# Designing a minibinder for dipeptidase E

The target was dipeptidase E from unclassified Bacillota.

Target sequence: MKINYMFSRIDRDKGFNDNQKKYIKEDIKNNMSITFIASLFDEYERNDTQVKEIINVFKNIDINFKEVHLIDNRVSKEDAYKYIEKTDIVYLMGGSPELEMKSIIEYNLFNILKDRNGITIGTSAGAMNQTDRVIYKDDFKNYELVDYQGLGFIDLNIYPHFDIDNKEYMDEVLEVSKYTRIIGLPNESFIRIKDNDIDFVGKHYFIENGVME

Starting binder: MDFDGFDDDDGEFREALRRFLRALRRFERVRARDDDGNNGNDDEYDYYKVRLMFALEQLLKALENR

Structure prediction before any mutation:
Amino acid sequence: MKINYMFSRIDRDKGFNDNQKKYIKEDIKNNMSITFIASLFDEYERNDTQVKEIINVFKNIDINFKEVHLIDNRVSKEDAYKYIEKTDIVYLMGGSPELEMKSIIEYNLFNILKDRNGITIGTSAGAMNQTDRVIYKDDFKNYELVDYQGLGFIDLNIYPHFDIDNKEYMDEVLEVSKYTRIIGLPNESFIRIKDNDIDFVGKHYFIENGVME
Amino acid sequence: MDFDGFDDDDGEFREALRRFLRALRRFERVRARDDDGNNGNDDEYDYYKVRLMFALEQLLKALENR
């Protein structure tokens, strides 16, 4: 059974909101294994800290994992593949969507992540990387659109941390919507895909061709 | 910051500086909105902080290449 969670934000201090808790407790059981994939493979202290905090978020809703792995540059490509092959849950960490996907590809993990039968959780960058195409405006490399193939679980482009009152943010969203259909996810919102059933949970906005529906 | 006095061959540096200042502004907007003294522990903060980190790295690289 395939289950995908695409969160805009998980608050590591406050924990899951009511909707997040309800859906997570339905699908995730005690004594599962979880494997984290870092967004920034060289940021070991950041990665360790965030994994500990996320594990505590789950613990606070009475979910404890029997096995926890974190994939970053400290883990060999062979071991990373083995962890993903055996794990109940893959957790795609937040950070940089493009750097996260580059690491996935360099580690030869794209196909197993795409084709596995299991639970995939992604937040922020990790939610964005679960779409067919990841398209956003990011000027730290090229001044242009970033546009690459994602894991292909949904044919929408996710804009997390959606802030309808931020003009600069909305200008980018409207521009990018000329290339792809966007779902804007405010911080509290998420998408869950369970087999073929797609739930859009919380407030969300569809934007296409410069028009918000 | 205004660099009107820079040489024309500083185009790479000026673009990196512009990107850094944009990333800094975006990060400061999120930090200021969340500032009751306890933020830095959610994905929104991380999203903008990572962009700022990368923009700074590119600026320093451009400065080194001048």

All structures and binding outcomes here were computed, with no experimental measurements behind them.

## The two helices and their polar contacts

Carrying Glu12Ile, Arg22His, Arg33Leu and Glu44Asp, the binder was predicted to attach far less firmly than the starting design. No reliable pose emerged. Arg22 had formed salt bridges with target Asp139 and Glu168, Arg33 another with target Asp163, and Glu44 a hydrogen bond with target Asn187. Losing positive charge or shortening Glu44 may have been responsible.

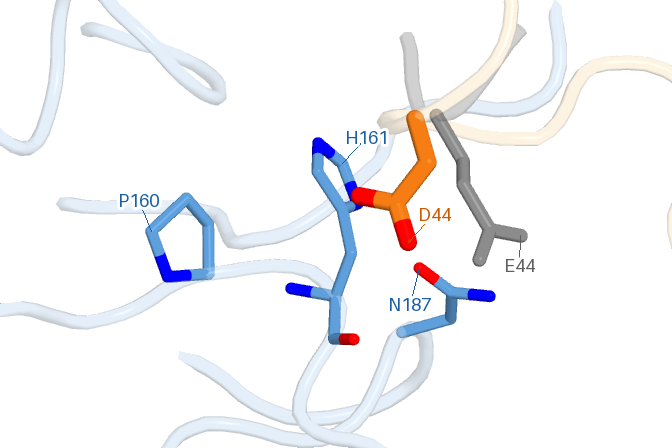
Glu44Asp overlaid on the starting pose by target His161 and Asn187, with the old side chain gray, the new orange and the target blue. Each close-up shows one of several predicted models, with close polar atoms joined by dashes; the text goes by what most predictions agree on, which may be fewer bonds.

With Asp43Glu and Tyr47Glu, the binder's modelled hold loosened greatly, and its placement became uncertain. Asp43 had hydrogen-bonded to target Thr123 and the backbone of Ile10, while Tyr47 lay against target His161. A longer acid may not have fitted the first site, and glutamate offered no ring for the second.

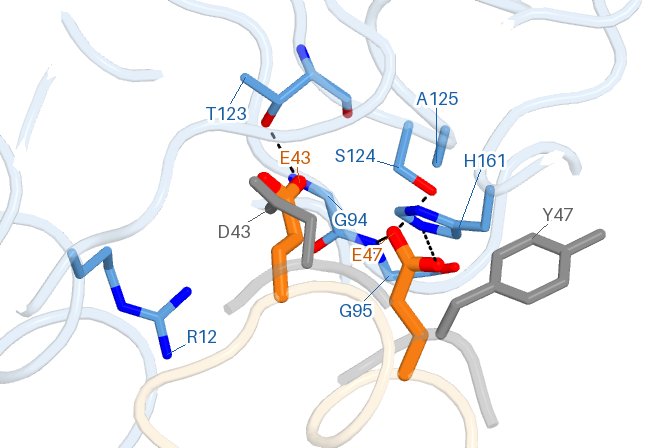
Asp43Glu and Tyr47Glu near target Thr123, Ser124 and His161.

Variant Asp46Arg/Gln58Asn had much lower predicted affinity than the working design, still the starting sequence, and no dependable pose. Asp46 had paired with target Arg12 and hydrogen-bonded to Gln50, whereas Gln58 only grazed the target. Placing a positive charge by an arginine was the likelier problem.

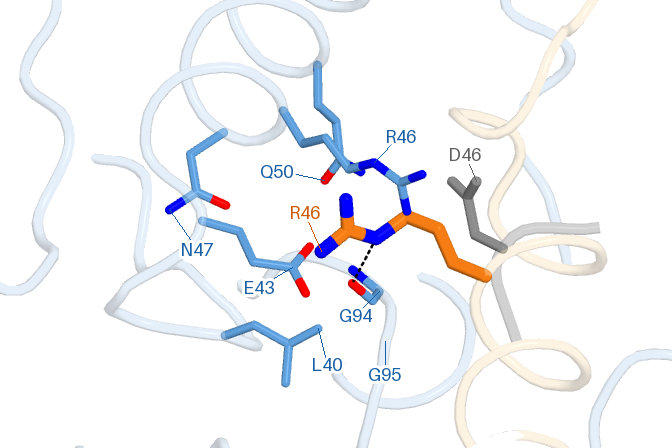
Asp46Arg near target Arg46 and Gln50.

Carrying Leu21Gly and Arg29His, the binder was predicted to attach about as firmly, and neither was kept. Position 21 made no lasting contact either way. His29 traded packing on target Asn166 for a hydrogen bond to Asp163, and binder Arg51 gained one to the backbone of target Lys137. Position 29 seemed adaptable.

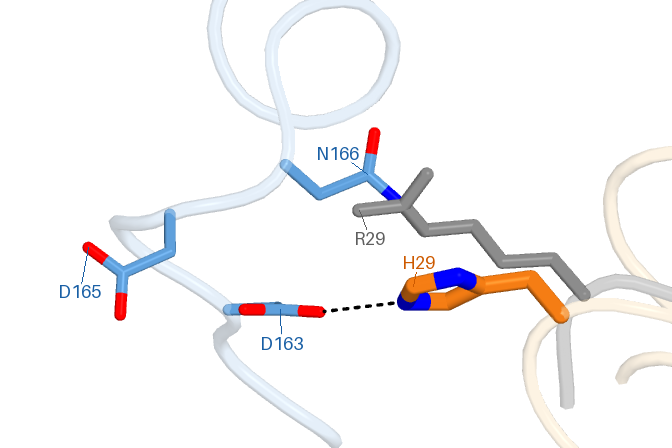
Arg29His beside target Asp163 and Asn166.

Provided Arg51Thr and Phe54Trp were present, the predicted hold loosened sharply, leaving no clear pose. Phe54 had nestled against target Leu99 and Phe140, where tryptophan may have been too bulky. Arg51 only brushed target Tyr136 in this model, but its loss could also have mattered.

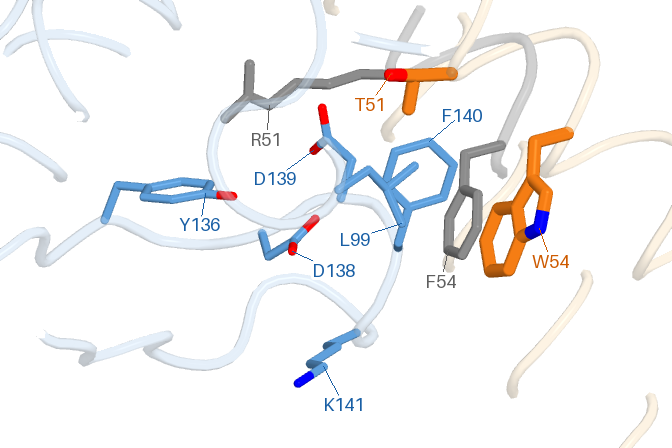
Arg51Thr and Phe54Trp near target Leu99, Tyr136 and Phe140.

Variant Arg25His/Arg26Gly/Asn38His/Tyr47Val had far lower computed affinity and could not be placed reliably. Both arginines had paired with target Glu168, and Arg26 also with Glu172. The variant also removed the ring against target His161 and put helix-destabilizing glycine into the first helix, so no single cause stood out.

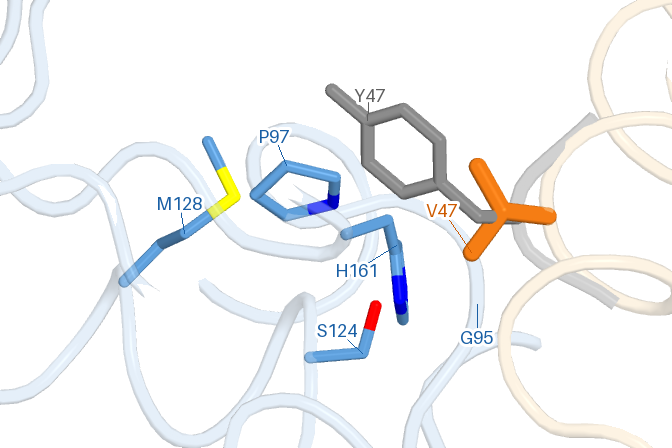
Tyr47Val overlaid on the working pose near target Pro97 and His161.

Carrying Glu15Asp, Arg19Glu, Arg25Gln and Val50Asn, the binder was expected to attach much less firmly, with no settled pose. Glu15 and Arg19 had packed against target Tyr143, and Arg19 had hydrogen-bonded to the backbone of Asp139. Glu19 may have repelled that aspartate, while Asn50 put a polar group where valine had met target Leu40 and Gly95.

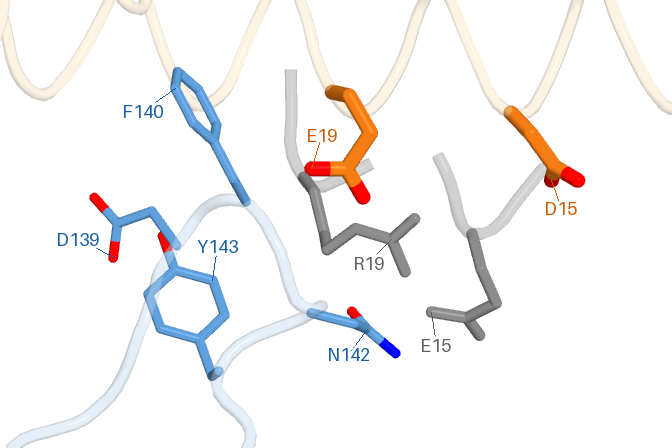
Glu15Asp and Arg19Glu near target Asp139 and Tyr143.

## Around target Phe140, Asn166 and His161

With Arg25Leu and Phe54Ala, the predicted hold stayed about the same, and the working design remained. Leu25 gave up the salt bridge to target Glu168, and Ala54 touched target Phe140 but not Leu99. Binder Arg22 gained a hydrogen bond to target Tyr143, and Asp43 a salt bridge to target Arg12, perhaps compensating. Neither original side chain appeared essential.

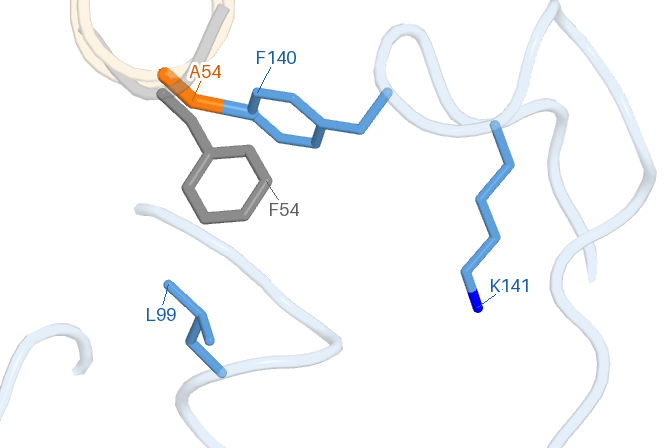
Phe54Ala beside target Leu99 and Phe140.

Variant Arg19Lys/Arg29Gln had similar predicted affinity and was not adopted. Lys19 hydrogen-bonded to target Asn142 instead of the Asp139 backbone, and Gln29 hydrogen-bonded to target Asn166, which arginine had merely touched. These polar exchanges apparently balanced out.

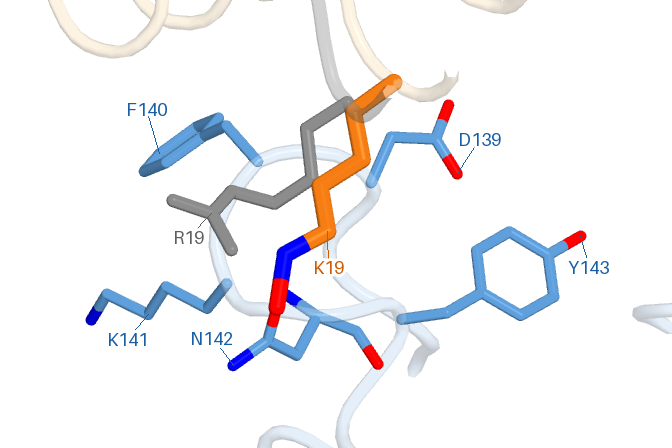
Arg19Lys near target Asp139, Phe140 and Asn142.

Carrying Glu12Tyr, Glu15Asp, Glu44Lys and Val50Leu, the binder was predicted to attach far more weakly and lacked a trustworthy pose. Lys44 reversed the charge beside target His161 and Asn187. Leucine stayed hydrophobic but may have crowded target Leu40 and Gly95, where valine had fitted.

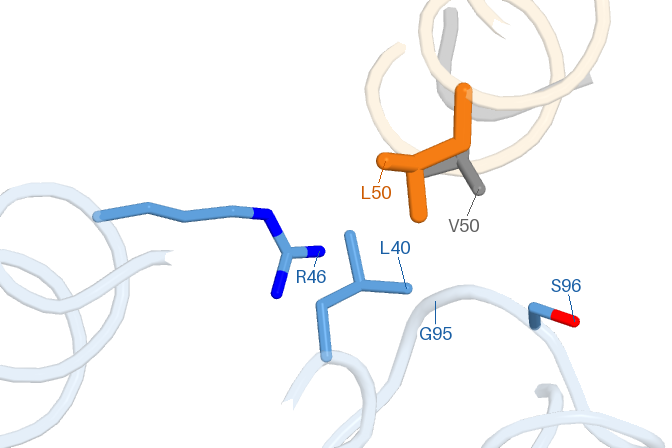
Val50Leu overlaid on the working pose near target Leu40 and Gly95.

Provided Arg26Met and Glu57Gln were present, the predicted hold tightened, and this variant became the working design. Met26 exchanged salt bridges with target Glu168 and Glu172 for packing against Asn166 and Tyr169. Gln57 just reached target Phe140, where glutamate had made no lasting contact.

Binder Arg19 moved its hydrogen bond from the backbone of target Asp139 to that of Asn142. Arg22 lost its salt bridge to target Glu168 but hydrogen-bonded to that residue's backbone and to Tyr143. Methionine against an aromatic ring, or one less negative charge near an acidic surface, could each have helped.

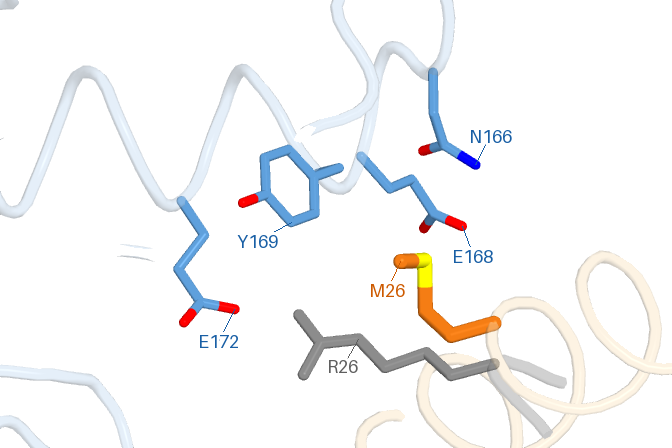
Arg26Met among target Asn166, Glu168, Tyr169 and Glu172.

## The second helix, from Asp43 to Gln58

Variant Asp43Gly/Gln58Val had much lower predicted affinity than the new working design, with no reliable pose. Glycine removed the side chain lodged by target Arg9, Thr123 and Ser124. Gln58 had by now hydrogen-bonded to the backbone of target Phe140, which valine's side chain could not do.

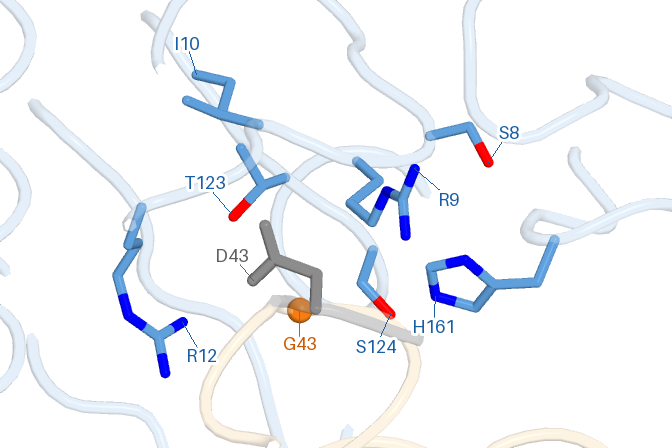
Asp43Gly near target Arg9, Thr123 and Ser124.

Carrying Glu44Ala and Arg51Glu, the binder was predicted to attach far less firmly, and its position was unresolved. In the working design, Arg51 bridged target Asp139 and Glu172 and hydrogen-bonded to the Lys137 backbone. Glutamate probably turned attraction into repulsion, while Ala44 could not keep the bond to target Asn187.

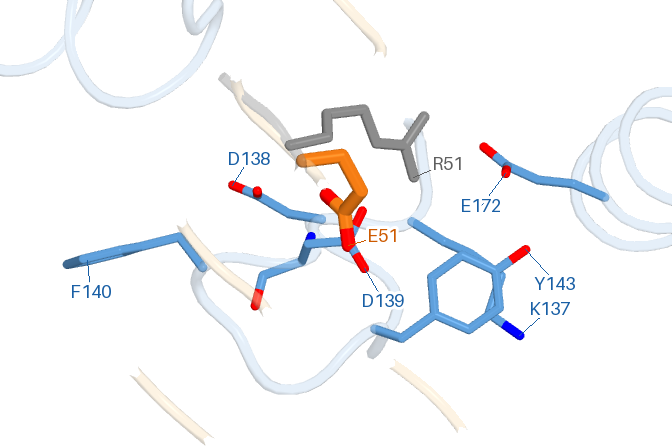
Arg51Glu overlaid on the working pose near target Asp139 and Glu172.

With Tyr47Ala and Arg51Gln, the modelled hold loosened greatly and no convincing pose remained. Alanine removed the ring against target His161. Glutamine avoided charge repulsion but could not form arginine's salt bridges.

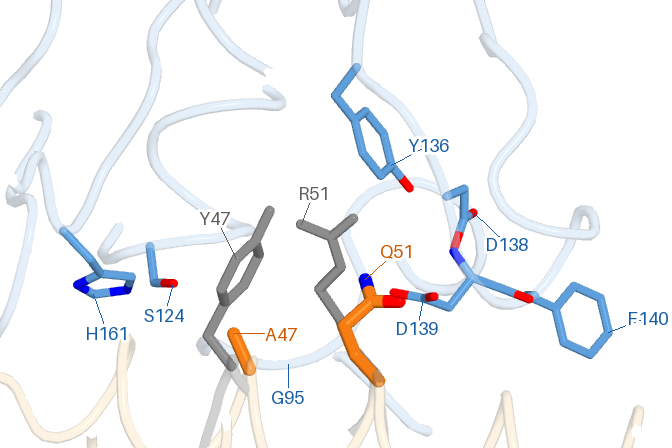
Tyr47Ala and Arg51Gln overlaid on the working pose near target Asp139 and His161.

Variant Ala23Ser/Asn38Glu/Asp43Asn/Arg51Lys had far lower computed affinity and an uncertain pose. Asn43 kept its size but lost its charge, and Lys51 kept its charge but lost the branched hydrogen-bonding group. Either site may have needed its exact chemistry, although Glu38 also put an acid where asparagine had hydrogen-bonded to target Asp11.

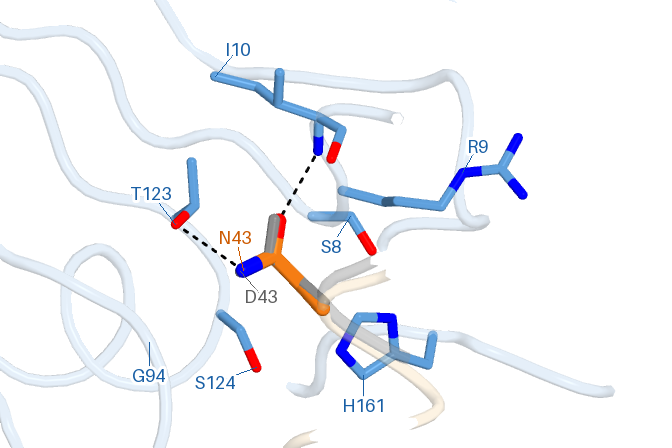
Asp43Asn near target Ile10, Thr123 and Ser124.

## The connecting loop and its neighbors

Carrying Arg19Asn, Arg33Lys, Asn41Lys and Asp42Asn, the binder was predicted to attach more firmly, and all four entered the working design. Lys41 kept the backbone hydrogen bond to target Arg12 and replaced asparagine's other hydrogen bonds with a salt bridge to Glu53. Asn42 lost a salt bridge to target Arg9 but no longer held a negative charge beside Asp11.

Asn19 preserved the bond to the backbone of target Asn142, and position 33 remained marginal. Binder Tyr47 gained contact with target Pro97, while Arg22 lost its bond to the backbone of target Glu168. Better charge matching in the loop was a plausible explanation, though no substitution was tested alone.

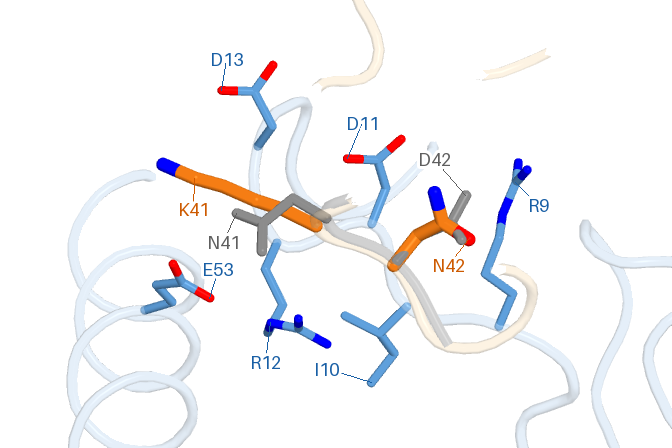
Asn41Lys and Asp42Asn near target Arg9, Asp11, Arg12 and Glu53.

Provided Arg22Tyr and Asp46Gln were present, the predicted hold loosened sharply, with no dependable pose. Arg22 had lain against target Tyr143, and a rigid ring may have fitted poorly there. Neutral Gln46 could not preserve the salt bridge to target Arg12.

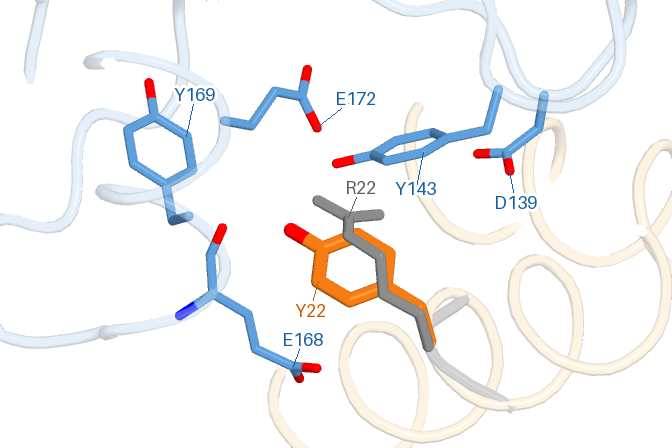
Arg22Tyr overlaid on the working pose near target Tyr143 and Glu168.

Variant Asn39Asp/Glu44His had much lower predicted affinity, although it retained a pose. His44 still packed against target His161 and Asn187 but lost the hydrogen bond to the latter. Position 39 lost a faint contact with target Asp13, and binder Met26 no longer touched target Asn166. The missing bond or repulsion between the aspartates may have contributed, but these small changes did not fully explain the drop.

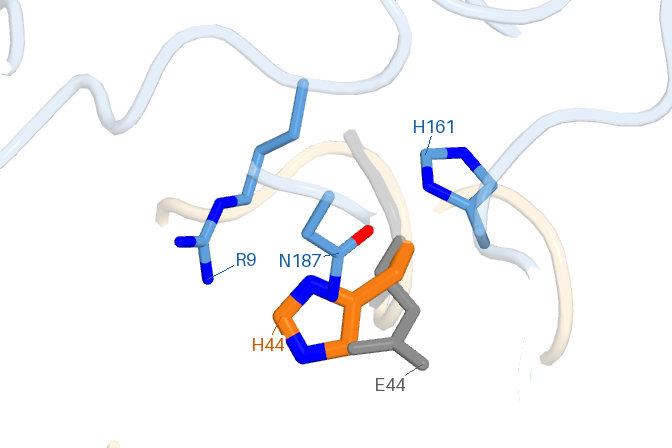
Asn39Asp/Glu44His at position 44, beside target His161 and Asn187.

## What the target asked of a binder

The best design combined Arg19Asn, Arg26Met, Arg33Lys, Asn41Lys, Asp42Asn and Glu57Gln. It had a confidently modelled interface and was predicted to bind far better than the start.

Final binder: MDFDGFDDDDGEFREALRNFLRALRMFERVRAKDDDGNNGKNDEYDYYKVRLMFALQQLLKALENR

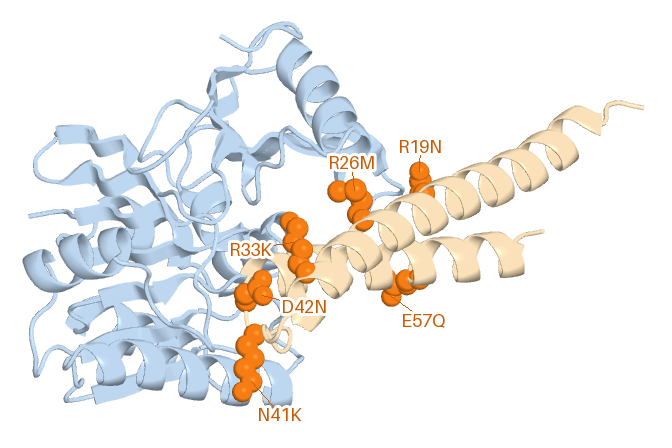
The final complex, with the target pale blue, the binder pale orange and substituted side chains as orange spheres.

The predictions favored conserving the second helix's core contacts: Asp43 at target Ile10 and Thr123, Glu44 at Asn187, Asp46 at Arg12, Tyr47 at His161 and Pro97, compact Val50 at Gly95, and Arg51 at Asp139 and Glu172. Every variant altering these fared far worse, even with conservative replacements, though always alongside other substitutions. The same held for Arg22 beside target Tyr143 and Gln58 beside Phe140.

Around that core, the predictions favored methionine at 26 against target Tyr169, lysine at 41 near target Glu53, and neutral amides at 42 and 57, each as part of a combination. Positions 19 and 29 accepted several neutral polar or basic side chains, 25 accepted leucine, and 54 accepted alanine. They argued against acids facing the target's acidic patches, positive charge at 46, and added bulk at 43, 50 or 54.